The target is a DUF1828 domain-containing protein from Barnesiella: MRTLKQVIIESNDDIELWSSITVWEGPRHELAIQLEFIDHDDHTRDHKITATLDRGEATLLADRLGIAPEAIPQTLFDRYGDTSNTSVPSGVEALFEEILNFILDHGARYRLIRE

The starting design is a 67-residue minibinder: GPPRDRRVEAFVADKGDHLVVVIESASPGAAELVAFVARLARRRGKNLVVFSSKDEEDAEEIIERLR

The two are predicted to dock like this:
Amino acid sequence: MRTLKQVIIESNDDIELWSSITVWEGPRHELAIQLEFIDHDDHTRDHKITATLDRGEATLLADRLGIAPEAIPQTLFDRYGDTSNTSVPSGVEALFEEILNFILDHGARYRLIRE
Amino acid sequence: GPPRDRRVEAFVADKGDHLVVVIESASPGAAELVAFVARLARRRGKNLVVFSSKDEEDAEEIIERLR
């Protein structure tokens, strides 16, 4: 059984701009949460920001939440994915920041990769 | 040749009154990532502290010393 990416939210209310948040477990049991941004009018503005918690940090977060590490993606979806499909790109970005701050609030730390 | 790689990495930790960010080397994308983490610090009501590091091991050492 392969690990599947879960889409927490994606924007659909802007013609030119699209963004989404996905979450998955990596091959070394890291937790990854990624914001993707696409500008259909200017693809040089496309980018991704990925927050990665290594296995130890993901386990710490899971312990603080009272869940198994494998349940973190669904837990984040249940907590933050209740928004309808009418979100705009700026709202998706704000939610990503909220998720990252939620992780910090529970004492975990992460690596950010922007590309 | 191919487009320049704009990949940049940072480590982020909450340390008391500060949001501590350790960025690995200066790269073309560093300013954008700093702007992003500045918004995180602002939303948390914390001062942003940015360090520069050579690699992941150096970054972790810096974070551990900030207790």

The binder's first strand pairs with the target strand running from Y110 to R114. Its first helix lies against target I49 and a target helix bearing E97, L100, N101 and D105. All structures and binding outcomes here are computed, not measured. Substitutions always refer to the binder.

## Positions 10 and 44

Is binding impaired by A10W and R44L? Yes, severely, by prediction. Binder W10 keeps its backbone hydrogen bond to target L112, but binder L44 gives up arginine's hydrogen bonds to target N101 and salt bridge to D105. Either that loss or tryptophan's bulk could be responsible. The starting design remains the running best.

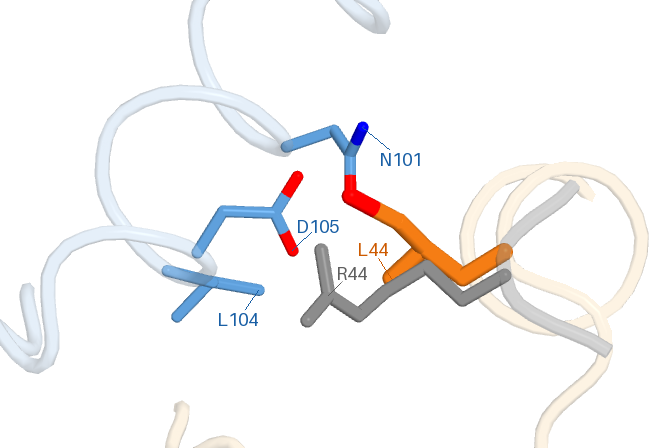
R44L near target N101, L104 and D105, with the old side chain gray, the new one orange and target residues blue. The close-ups each come from a single predicted structure, whose polar contacts are dashed; the text follows the consensus of the predictions, so the two can differ.

## Positions 36 and 56

Do F36L and E56R improve binding, or are they a liability? They improve predicted binding, and both are carried forward. The contacts do not explain why. Binder F36 touched target I49, F96, E97, L100 and L112, whereas leucine keeps only I49. Binder R56 replaces a salt bridge to target R111 with contact between like charges.

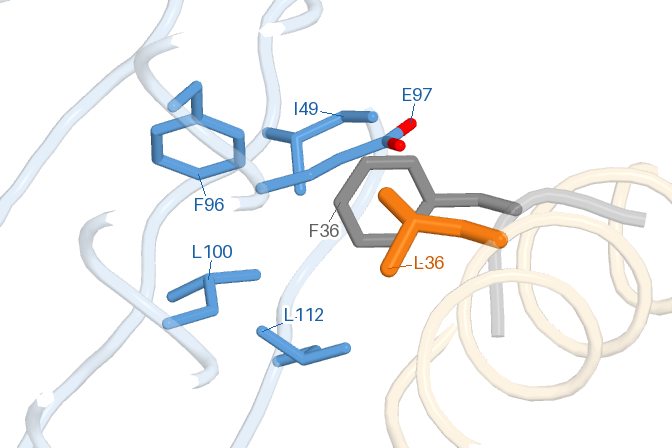
F36L with target I49, F96, E97, L100 and L112.

## Position 64

Would E64D disrupt binding? No, modelled binding looks undisturbed. The shorter acid on the binder's second helix still forms a salt bridge with target R109, so either length seems to serve. The running best is unchanged.

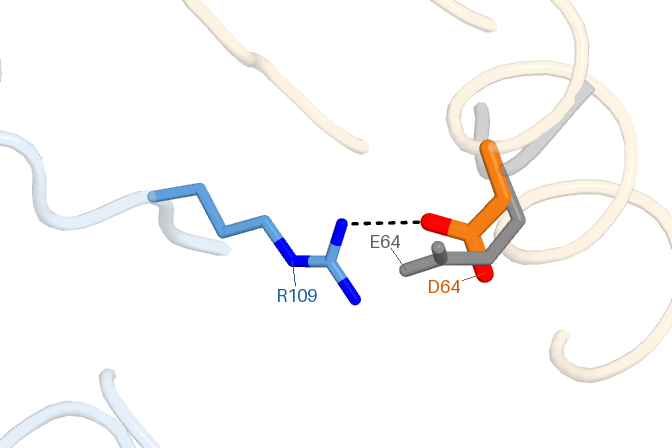
E64D beside target R109.

## Positions 7, 32 and 33

With R7D, E32M and L33F, would the binder hold on more firmly? No, less firmly, by prediction. In the binder's loop, D7 loses arginine's contacts with target I113 and E115. On its first helix, M32 adds contact with target I49 and F33 with I113, but removing the acid beside target R114 may be costly. None is kept.

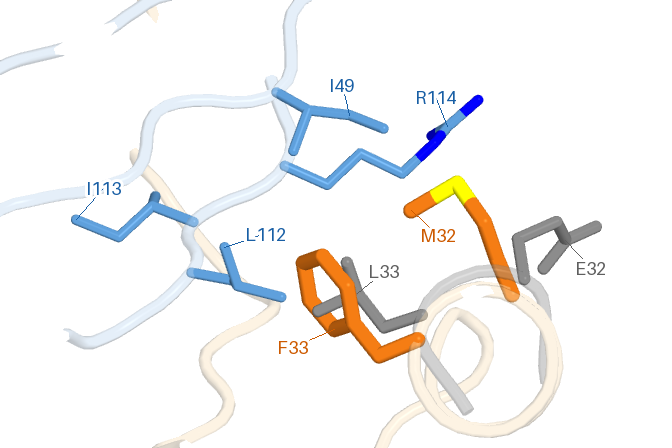
L33F and E32M with target I49, L112, I113 and R114.

## Positions 6 and 33

Does the variant with R6K and L33V bind more tightly than the running best? No, predicted binding is essentially unchanged, and neither is kept. Binder residue 6 only grazes the target either way. Binder V33 loses target L112 but still meets R114, suggesting that a smaller hydrophobic side chain suffices.

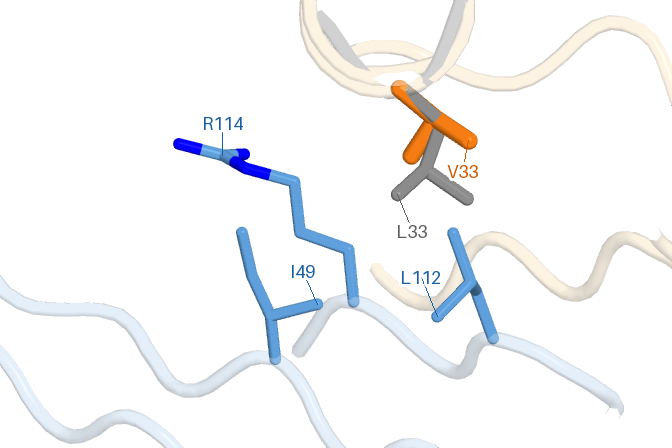
L33V with target I49, L112 and R114.

## Positions 7 and 44

Is binding impaired by R7E and R44S? No, it is predicted to be preserved, though neither is adopted. Binder E7 still touches target I113, despite the like charge of nearby E115. Binder S44 hydrogen-bonds to target N101 but loses the D105 salt bridge. That bridge appears dispensable, shifting suspicion for the earlier setback toward A10W.

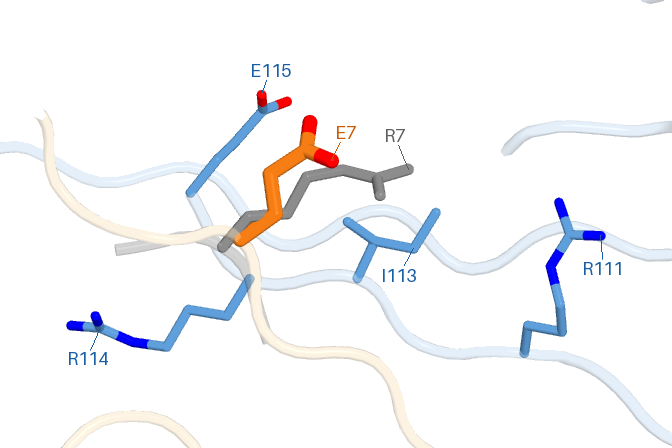
R7E with target R111, I113, R114 and E115.

## Positions 10, 40 and 43

Do A10Y, L40M and R43L help, or are they a liability? They are a major predicted liability and are dropped. The variant cannot be placed reliably, so its contacts are unknown. Previously, binder L40 rested against target E97, L100 and N101, while binder R43 made little contact. Tyrosine may crowd the strand pairing at target L112, though nothing isolates it.

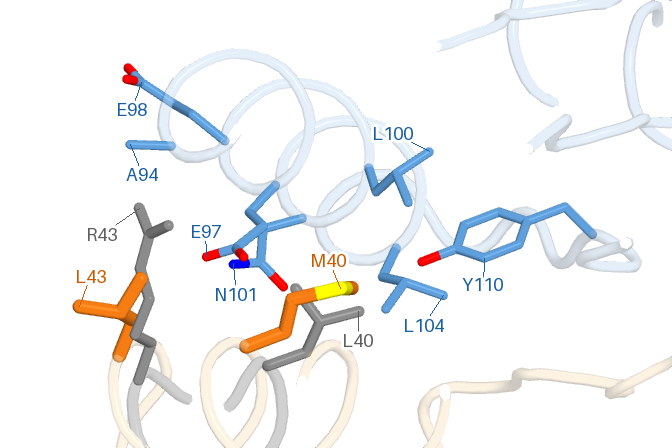
L40M and R43L with target residues including E97, L100 and N101.

## Positions 36 and 40

Would L36N and L40F disrupt binding? Yes, predicted binding is badly disrupted, with no trustworthy arrangement of the complex. The binder's two leucines faced target I49 and L100. Polar asparagine may suit that hydrophobic surface poorly, and phenylalanine may be too large. Both leucines stay.

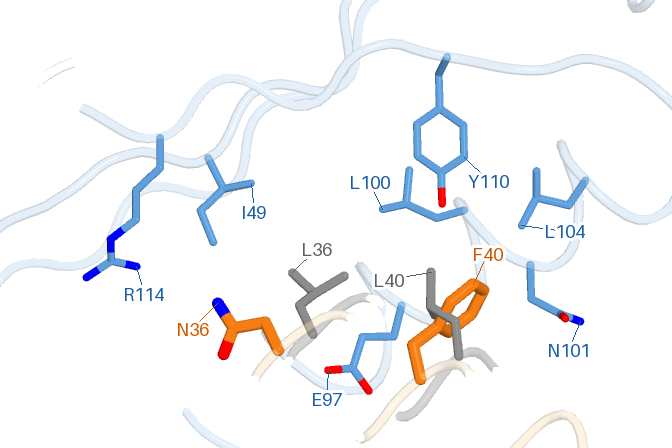
L40F and L36N with target residues including I49, E97, L100 and N101.

## Position 8

With V8A, would the binder hold on more firmly? Yes, it is predicted to, and this variant becomes the running best. Binder A8 keeps the backbone hydrogen bond to target R114. Binder R6 gains a hydrogen bond to R114, and binder F11 now reaches target R109 and Y110. The smaller side chain may let the strand settle differently.

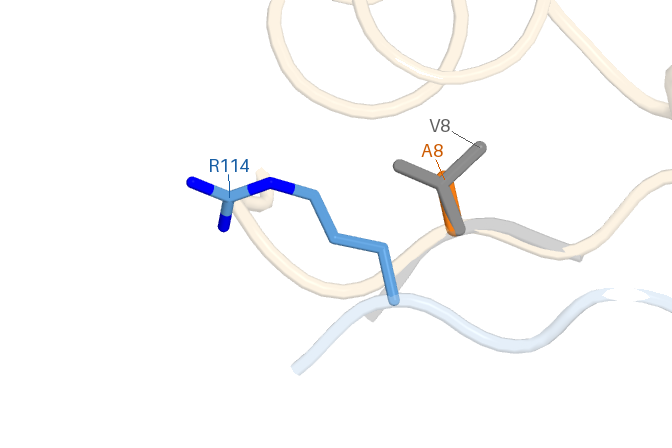
V8A beside target R114.

## Positions 7 and 32

Does the variant with R7Y and E32D bind more tightly? No, computed binding is much the same, and neither is kept. Binder Y7 leans on target I113, which arginine now only brushes. Binder D32 retains the salt bridge to target R114, so charge may matter more than length there.

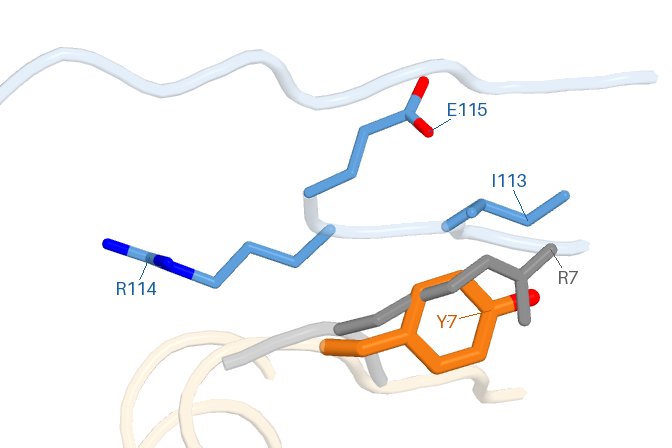
R7Y with target I113, R114 and E115.

## Position 26

Is binding impaired by A26P? No, it is preserved in the prediction. This binder loop position has no lasting target contact as either residue, and contacts shift elsewhere without net effect. Alanine stays.

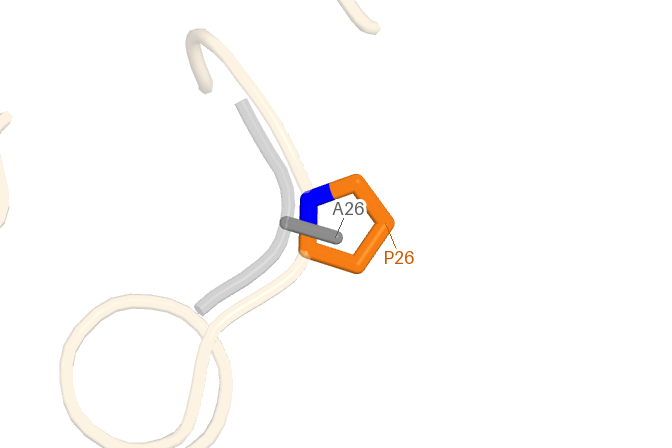
A26P, with no target residue close enough to draw.

## Positions 9 and 33

Do E9A and L33K improve binding, or are they a liability? They are a large predicted liability, leaving the binder's placement uncertain. Binder E9 had a salt bridge to target R111, which alanine cannot make. Binder L33 lay against target L112 and R114, where lysine could face both a hydrophobic neighbor and a like charge. Neither is kept.

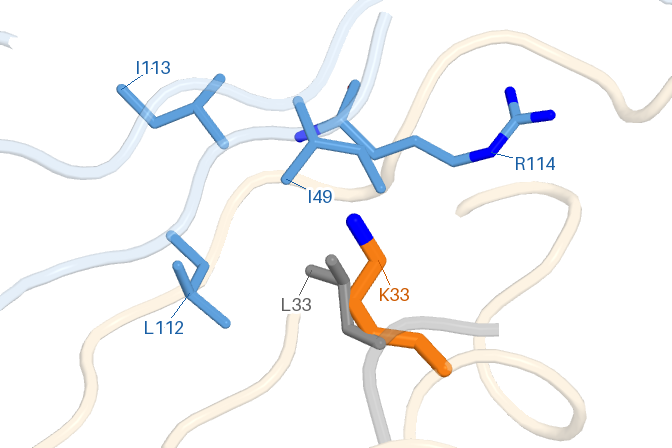
L33K, laid onto the earlier design's pose, with target I49, L112, I113 and R114.

## Positions 13, 39 and 44

Would A13Q, R39K and R44V disrupt binding? No, predicted binding looks undisturbed, though none is adopted. Binder Q13 touches target R109 as alanine did, and binder K39 conserves the salt bridge to target E97. Binder V44 keeps only nonpolar contact with target N101, again suggesting that arginine is optional there.

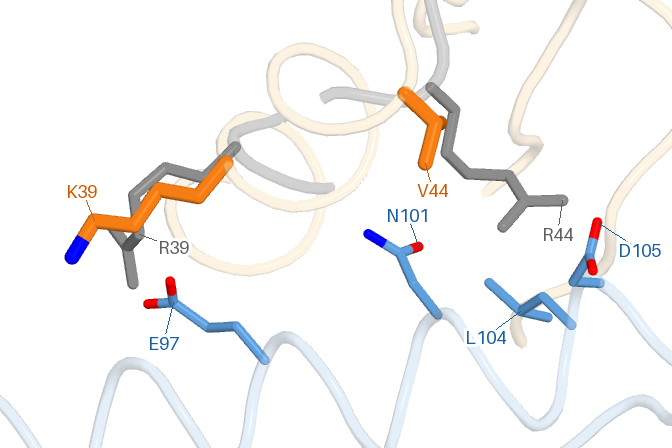
R44V and R39K with target E97, N101, L104 and D105.

## Positions 8, 13 and 14

With A8V, A13I and D14E, would the binder hold on more firmly? No, about as firmly, by prediction, so the running best stands. Binder V8 still pairs with target R114, binder I13 meets target R109, and binder E14 only skims target L104. Restoring valine costs nothing evident here, so alanine's advantage may depend on its neighbors.

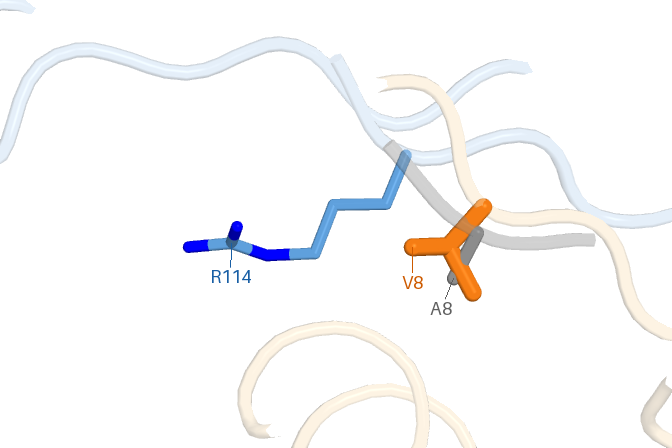
A8V beside target R114.

## Positions 14, 21 and 53

Does the variant with D14A, V21I and S53A bind more tightly than the running best? Yes, it is predicted to, and all three are carried forward. Binder residue 14 still only brushes target L104, and binder residues 21 and 53 have no steady target contact. Elsewhere, binder L40 and R43 gain hydrogen bonds with target N101 and A94, respectively. Removing an acid near target D105 or adjusting the binder's core could help, but no substitution is tested alone.

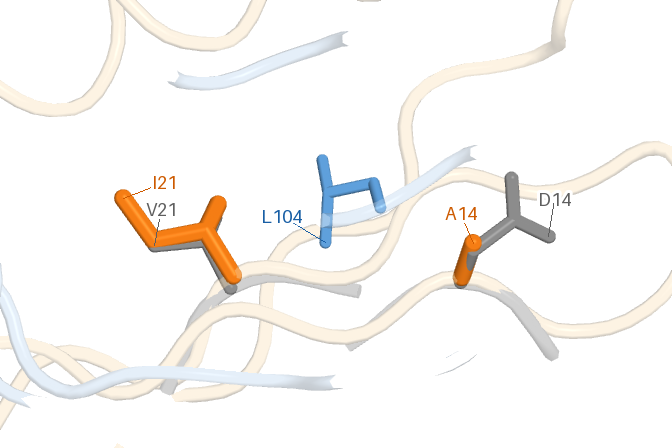
D14A and V21I with target L104.

## Positions 11, 39 and 40

Is binding impaired by F11Y, R39L and L40R? Yes, it is predicted to be, and they are dropped. Binder Y11 touches target R111 as before, but binder L39 loses the salt bridges to target E93 and E97. Binder R40 bridges to E97 and hydrogen-bonds to target Y110, yet placing a charge against target L100 may offset those gains.

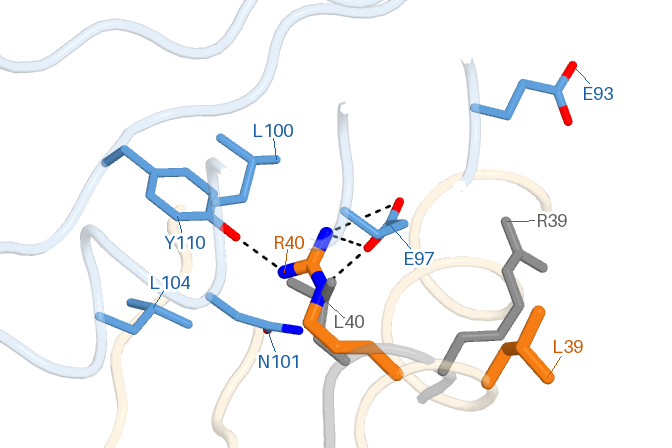
L40R and R39L with target E93, E97, L100, N101, L104 and Y110.

## Positions 7, 43 and 64

Do R7E, R43V and E64M help, or are they a liability? Neither; they are neutral in the prediction and are not kept. Binder residue 7 remains peripheral. Binder V43 and M64 forfeit salt bridges to target E97 and R109, respectively, suggesting that neither bridge is essential.

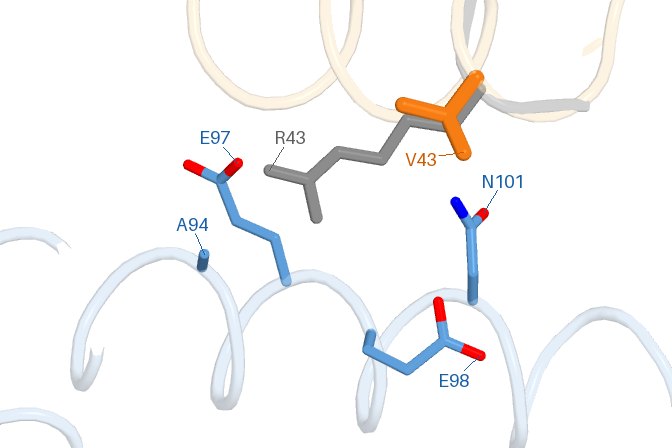
R43V with target A94, E97, E98 and N101.

## Positions 10, 19 and 39

Would A10K, L19K and R39E disrupt binding? Yes, predicted binding suffers greatly, and no dependable complex emerges. Lysines replace binder A10, paired with target L112, and binder L19, which touched target L104. Binder E39 would face the acids E93 and E97 on the target. Any of these could be responsible, and none is kept.

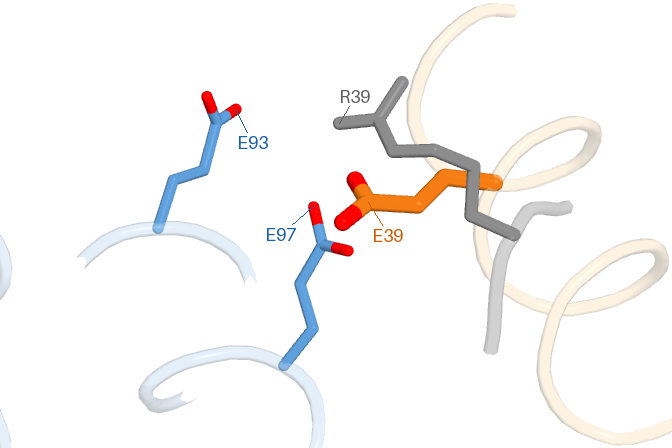
R39E, laid onto the earlier design's pose, with target E93 and E97.

## What the predictions favor

The overall best carries V8A, D14A, V21I, F36L, S53A and E56R, and is predicted with a confident interface and far better binding than the start: GPPRDRRAEAFVAAKGDHLVIVIESASPGAAELVALVARLARRRGKNLVVFSAKDREDAEEIIERLR

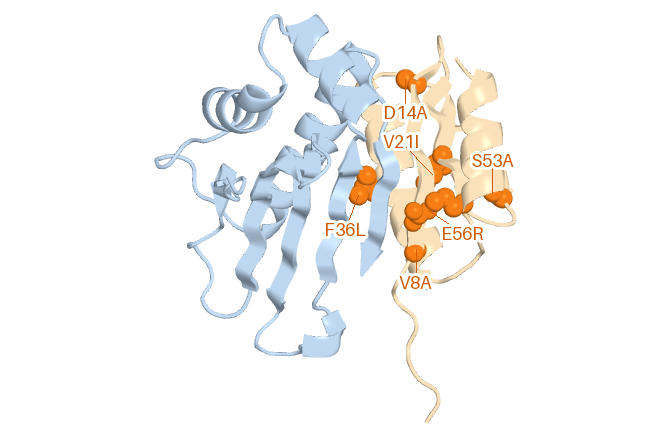
The final complex, with the target pale blue, the binder pale orange and side chains that differ from the start as orange spheres.

The predictions favor a strand whose backbone pairs binder positions 8, 10 and 12 with target R114, L112 and Y110. Alanine suits positions 8 and 10. Every variant with a larger residue at 10 fares far worse, although each also carries other substitutions.

They also favor moderate-sized hydrophobic side chains at binder positions 19, 33, 36 and 40, against target L104, L112, I49 and L100, respectively. Leucine serves at all four, and variants bringing charge or polarity there do poorly.

Around this patch, the favored designs keep a positive charge at binder position 39, facing target E93 and E97, and acids at binder positions 9 and 32, facing target R111 and R114. Binder positions 7, 13, 43, 44 and 64 appear tolerant. The changes to avoid, on grouped evidence, are bulk at 10, charge in the hydrophobic patch and loss of the positive charge at 39.